Target, a bacterial GrpB family protein: MKILPYEKVVAEFKPWQPVYLAVAQALIDMISCAELDVIHFGSTSAKVGGKGIIDLSVLYPSGKIQLALNRLAEVGFQDQVSTKPFPPQRPRKDGAVLFDGIKYLIHVHVIERASDEHYKQLQYKAFLLQDPQARSSYEQTKQVILATGVTEQEAYAKQKAPFVKSVLSQLAV

Starting design, a 74-residue minibinder: GREELVEILIASARTWAASAPEPVSLSRLYLFVYAILTDVKDDADGSNELEEYIGQLDDEEMDEIASEVARAVQ

A model of the two together, with the target as the first chain:
């Protein structure tokens, strides 16, 4: 399995799929080494639908961020292309993988082990896995956010505008 | 924009809090909102205006929004 170049795609909401766990595990096995832990986080790790992008964290020992950056470059991940990228002390690296004939986009966050950000990620994941009602509301909110910025013409054509209006009217009560 | 996002997040957090078997603490409301913002920001690619706005938020701005929403729902 090789890391492929990252190519942006138009965002569409996809239901959560169990295959995300298998893709993430294969990536964890590929990237992990003696000094670097890799964890799966984000919606694909928490049974929440979304864009289907695999979010990973590479956890580096204090003072050894360059070890993580070198490892990710060796494996084939690239720098984030953004006008406002993640901070240099916790950057995001981007890539893709072909898994069972399907291409998955990957965001790898480089996080200091035992940092506040590391513990926040663990809390977010545990919270969503333990609370099905939170997952349901969370997923609906993501659908609203992803649909709201679509052009008005496209939203009406795909009937996303009625769905968004319905959700907002229910939530406003 | 920010006003639209805050409105969406308040409605969502209230819906979740109303369905919960026990009262939802301020810290759990904050966690819920911050997790949504983080997840959307992590996947932002400029494909729509609201997602792009969230993608441009820094950590302090996300904290301010999540705290504001959590307090409004409490």
């Amino acid at each position: 399995m090789k890391i492929l170049p990252y190519e942006k795609v138009v965002a569409e909401f996809k239901p959560w799929q169990p295959v995300y766990l298998a893709v993430a595990q294969a990536l964890i096995d590929m990237i992990s080494c003696a000094e670097l832990d890799v964890i799966h986080f984000g919606s694909t790790s928490a049974k929440v639908g979304g864009k289907g992008i695999i979010d990973l964290s590479v956890l580096y020992p204090s003072g050894k961020i360059q070890l993580a950056l070198n490892r990710l470059a060796e494996v084939g991940f690239q720098d984030q292309v953004s006008t406002k990228p993640f901070p240099p002390q916790r950057p995001r690296k981007d890539g893709a993988v072909l898994f069972d004939g399907i291409k998955y986009l990957i965001h790898v966050h480089v996080i200091e082990r035992a940092s506040d950000e590391h513990y926040k990620q663990l809390q977010y994941k545990a919270f969503l896995l333990q609370d099905p009602q939170a997952r349901s509301s969370y997923e609906q909110t993501k659908q609203v956010i992803l649909a709201t910025g679509v052009t008005e013409q496209e939203a009406y054509a795909k009937q996303k505008a009625p769905f968004v209006k319905s959700v907002l009217s229910q939530l406003a009560v | 924009g920010r006003e639209e996002l805050v409105e969406i997040l308040i409605a969502s957090a209230r819906t979740w809090a109303a369905s919960a078997p026990e009262p939802v603490s301020l810290s759990r409301l904050y966690l819920f909102v911050y997790a949504i913002l983080t997840d959307v920001k992590d996947d932002a690619d400029g494909s729509n205006e609201l997602e792009e706005y969230i993608g441009q938020l820094d950590d302090e701005e996300m904290d301010e929004i999540a705290s504001e929403v959590a307090r409004a729902v409490q």

The site has two parts. On a helical face of the target, Y124, F127, Y138, V144 and I145 offer aromatic and aliphatic surface. Beside it, strands and loops present charged residues, including K51, D55, R90 and R92. Binder helices 1 and 2 lie on the helical face, while the acidic end of helix 2 and the following loop reach into the charged region.

All structures here are generated by a model, and every effect on binding is predicted from them rather than measured. The starting design is the first lead.

## Candidate 1: I8A

I8A ranks worse than the starting design. In binder helix 1, I8 rests against target V144, whereas alanine makes no lasting contact. The methyl group is probably too short to cover this hydrophobic spot, and isoleucine stays.

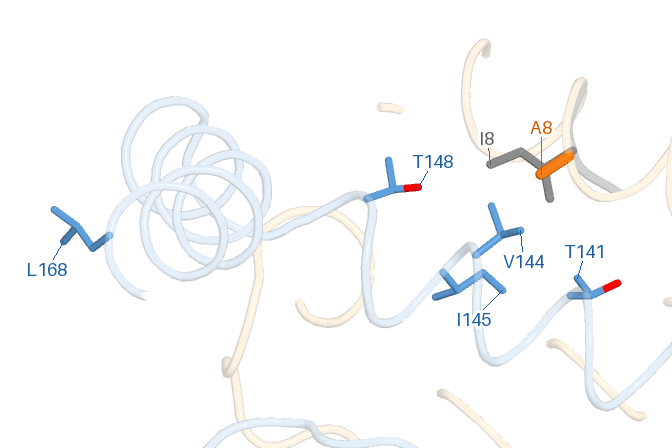
I8A near target V144 and I145, with the old side chain in gray, the new one in orange and target residues in blue. Throughout, dashed lines are the polar contacts of just the one model drawn; the text counts only contacts that most of the models share.

## Candidate 2: F32H/K41F/N48M

With F32H/K41F/N48M, the design is far less likely to bind, by the model, and the set is dropped. F32 in helix 2 sits among target F127, A134, S137 and Y138. Histidine adds a hydrogen bond to S137 but loses A134. Binder F41 meets target F86, as the lysine does. In the loop, M48 trades a hydrogen bond to the backbone of target L146 for contact with target A11 and V150.

A polar ring in a largely hydrophobic pocket and the lost loop bond are both plausible costs, but their effects cannot be separated.

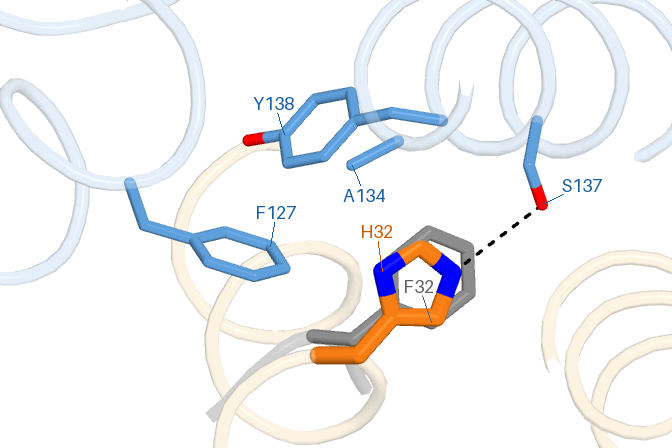
F32H among target F127, A134, S137 and Y138.

## Candidate 3: L5K

L5K ranks worse and is not kept. L5 in helix 1 only grazes target I145, and lysine finds no steady partner. Although a few contacts appear elsewhere, binder I8 loses target V144 and binder S12 loses its hydrogen bonds to target S137. The leucine may therefore help seat helix 1.

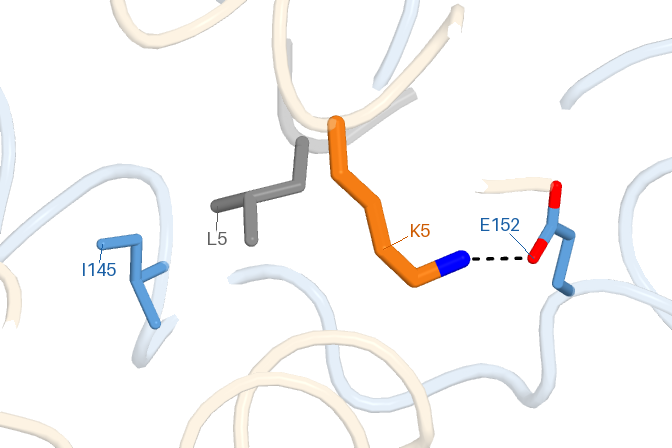
L5K with target I145 and E152.

## Candidate 4: W16Y

W16Y ranks better and becomes the current lead. In helix 1, both rings touch target F127, Q133 and A134 and hydrogen-bond to D131, but tyrosine also lies against D131. The smaller ring, with a hydroxyl at its tip, may fit this partly polar edge more closely. Elsewhere, binder E7 gains contact with target L171, and binder D45 with target Y6.

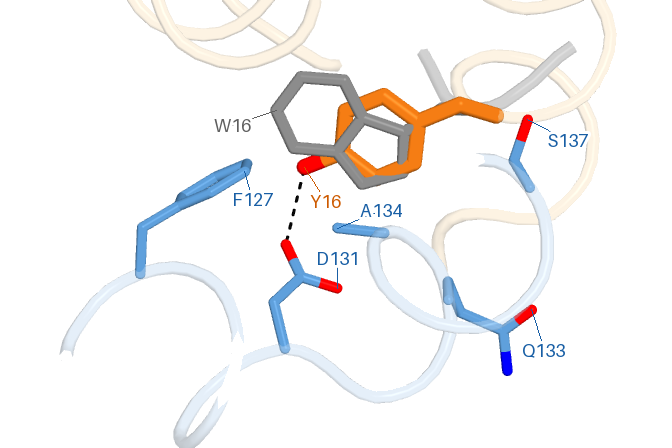
W16Y beside target F127, D131, Q133 and A134.

## Candidate 5: L57W

L57W leaves the ranking about the same. Neither side chain at this binder loop position holds a contact with the target, so the large ring apparently has nothing to bury itself against. The current lead keeps leucine.

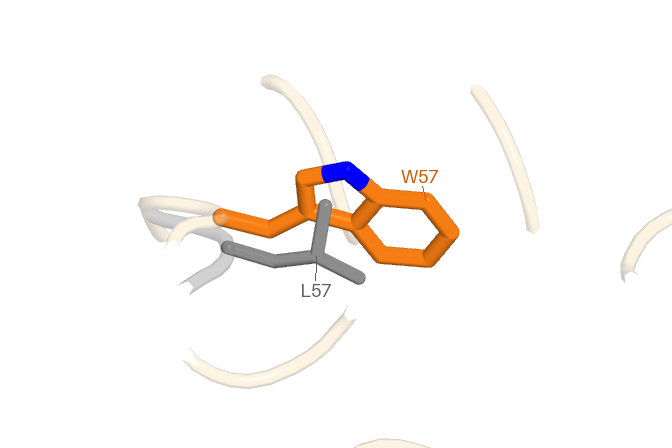
L57W, with no target residue close enough to be drawn.

## Candidate 6: S12A/Y34F/I36V

The model rates S12A/Y34F/I36V less likely to bind, so the current lead stands. In helix 1, A12 keeps a backbone hydrogen bond to target S137 but lacks the serine's side-chain bonds to S137 and T141. In helix 2, V36 still reaches target Y138 but no longer T141, while F34 preserves the contact with target Y124. A looser fit around T141 could explain the result, though none of these mutations is tested alone.

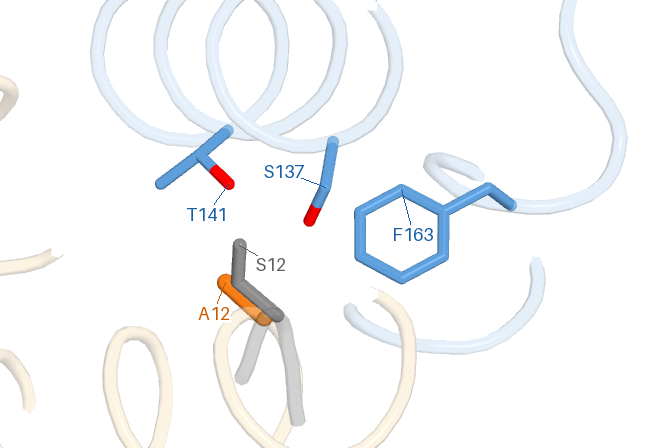
S12A near target S137, T141 and F163.

## Candidate 7: S47D

S47D ranks better and joins W16Y in the current lead. The binder's loop serine hydrogen-bonds to target K51 and the backbone of target V9. Aspartate instead forms salt bridges with target K8 and K51, while staying against target A11. A negative charge shared between two lysines is the likely benefit. Nearby, binder D42 gains a salt bridge with target R90 but also comes close to the like-charged target E117.

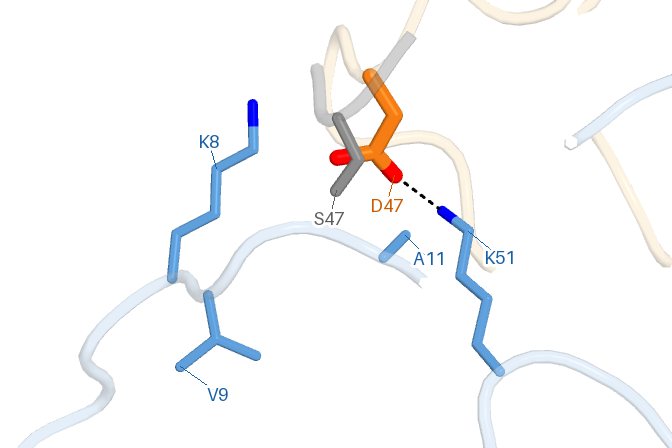
S47D with target K8, V9, A11 and K51.

## Candidate 8: T38S

With T38S, the design is about as likely to bind as before, by the model. Threonine and serine in helix 2 both touch target Y124, suggesting that the extra methyl group contributes little. The current lead is unchanged.

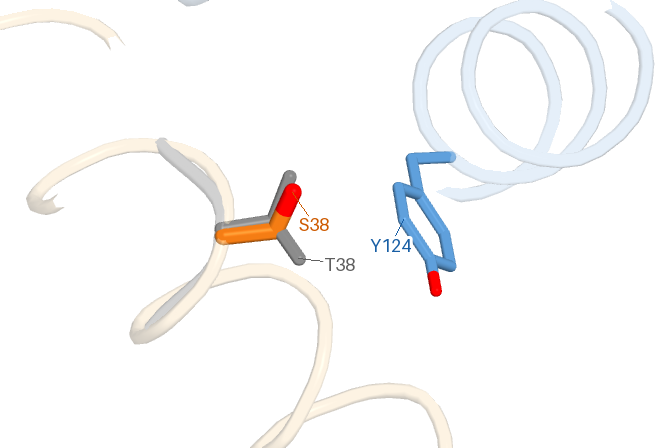
T38S beside target Y124.

## Candidate 9: E3A/T38S/D42N

E3A/T38S/D42N ranks better, and all three mutations enter the current lead. Binder position 3 has no steady target contact either way, and S38 still meets target Y124. Near the end of helix 2, N42 replaces the salt bridge to target R90 with a hydrogen bond and keeps backbone bonds to target R92 and H109. It loses contact with target F41, but no longer places a negative charge beside target E117.

Relief of that repulsion is a reasonable explanation, since T38S alone changes little. However, D42N is never isolated, and E3A or the combination may contribute.

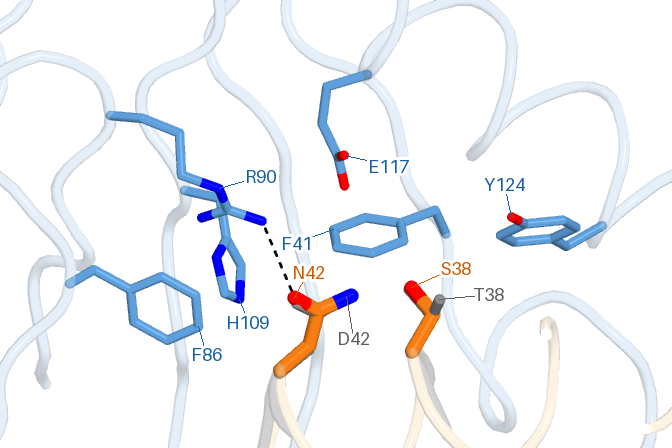
D42N and T38S with target R90, H109, E117 and Y124.

## Candidate 10: E52Q

E52Q ranks about level with the current lead and is not adopted. E52 in helix 3 only brushes target T83, and glutamine makes no lasting contact. This charge seems too peripheral to matter.

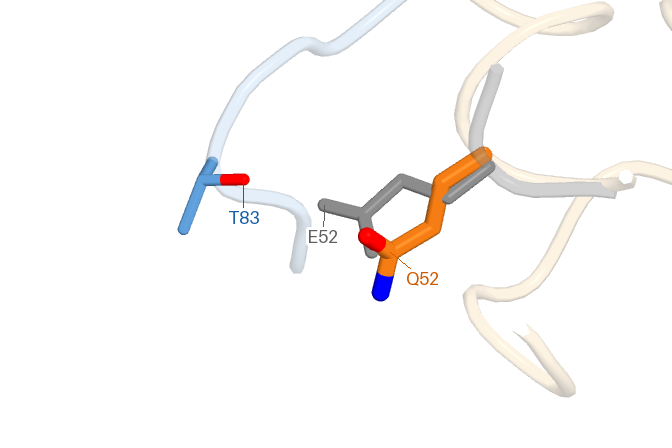
E52Q near target T83.

## Candidate 11: E7P/L31I/A35R

E7P/L31I/A35R ranks far worse and is discarded. P7 loses the glutamate's contact with target L171, and proline can distort a helix. I31 retains target Y124 and F127 but loses Q123. R35 lies against target Y124 and Y138, without the alanine's backbone hydrogen bond to Y138.

Farther along helix 2, S38 parts from target Y124 and N42 loses its backbone bond to target H109. The bulky arginine may displace the helix, but any of the three mutations could contribute to the drop.

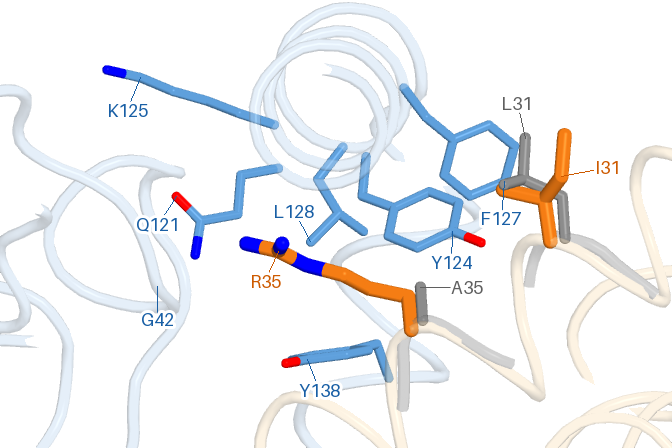
A35R and L31I among target Y124, F127, L128 and Y138.

## Candidate 12: Y34N

Y34N makes little difference to the ranking, and tyrosine stays. Asparagine in helix 2 still touches target Y124, and binder D59 gains a salt bridge with target K120. An aromatic ring appears unnecessary at this position.

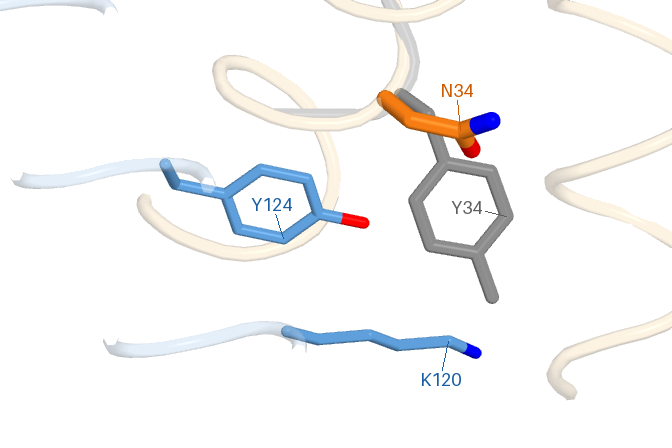
Y34N beside target K120 and Y124.

## Candidate 13: S19T

By the model, S19T is about as likely to bind as the current lead, which is retained. S19 in helix 1 rests against target Q133, while threonine only skims it. That contact probably carries little weight.

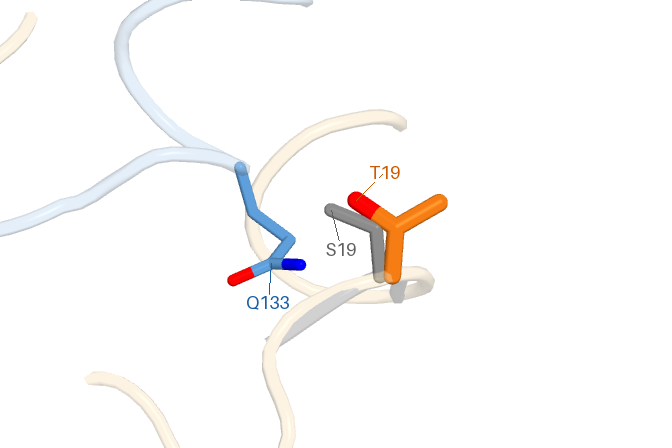
S19T near target Q133.

## Candidate 14: E7Y/P21L/L31Y

E7Y/P21L/L31Y ranks worse and is set aside. Binder Y7 loses target L171, and loop position 21 remains in only faint contact with target Q133. Where binder L31 spans target Q123, Y124 and F127, tyrosine meets only Y124. A new hydrogen bond from binder Y34 to target K120 apparently does not make up for the lost packing.

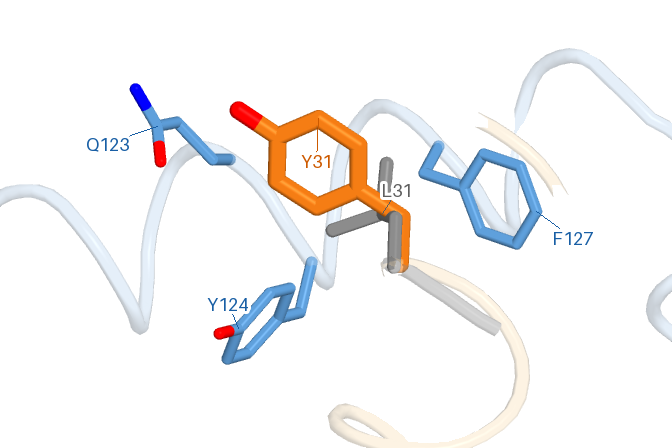
L31Y, one of this candidate's mutations, with target Q123, Y124 and F127.

## Candidate 15: L31Y

On its own, L31Y makes the design less likely to bind, by the model, and leucine is kept. Contacts with target Q123 and F127 again disappear, and binder N48 no longer rests against target T148. This mutation is thus enough to lower the ranking without E7Y or P21L. The long, rigid ring probably follows this surface less well than leucine.

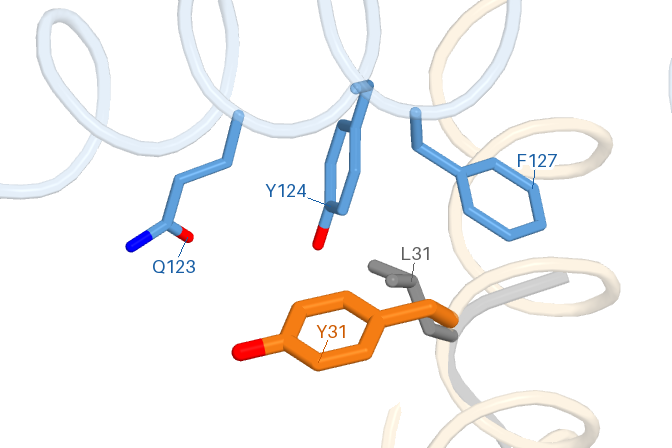
L31Y alone, with target Q123, Y124 and F127.

## The resulting design

The best design is candidate 9, which carries E3A/W16Y/T38S/D42N/S47D. It ranks far better than the start, and its interface is predicted with confidence.

Final sequence: GRAELVEILIASARTYAASAPEPVSLSRLYLFVYAILSDVKNDADGDNELEEYIGQLDDEEMDEIASEVARAVQ

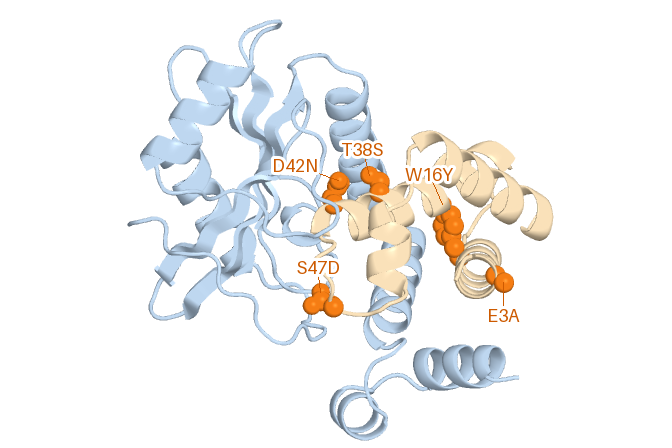
The final complex, with the target in pale blue, the binder in pale orange and side chains that differ from the start as orange spheres.

## What this target wants

On the helical face, the predictions favor closely fitted hydrophobic side chains. Single mutations support binder I8 against target V144, binder L31 across target Q123, Y124 and F127, and binder Y16, which combines ring packing with a hydrogen bond to target D131. Leucine is also preferred to lysine at binder position 5. Evidence for the binder's aromatic F32, small A35, aliphatic I36 and hydrogen-bonding S12 and N48 is less direct, coming only from combined mutations.

In the charged region, the predictions favor matching each position to its immediate neighbors. Aspartate suits binder position 47, between target K8 and K51. A neutral amide appears to suit position 42, where target R90 and E117 are both close, though that reading rests on a triple mutation.

The changes tried singly at binder positions 19, 34, 38, 52 and 57 have little predicted effect. The model argues against shortening I8 to alanine, putting lysine at position 5 or placing tyrosine at position 31. Histidine at 32, arginine at 35 and proline within helix 1 also deserve caution, as each belongs to a combination that ranks far worse.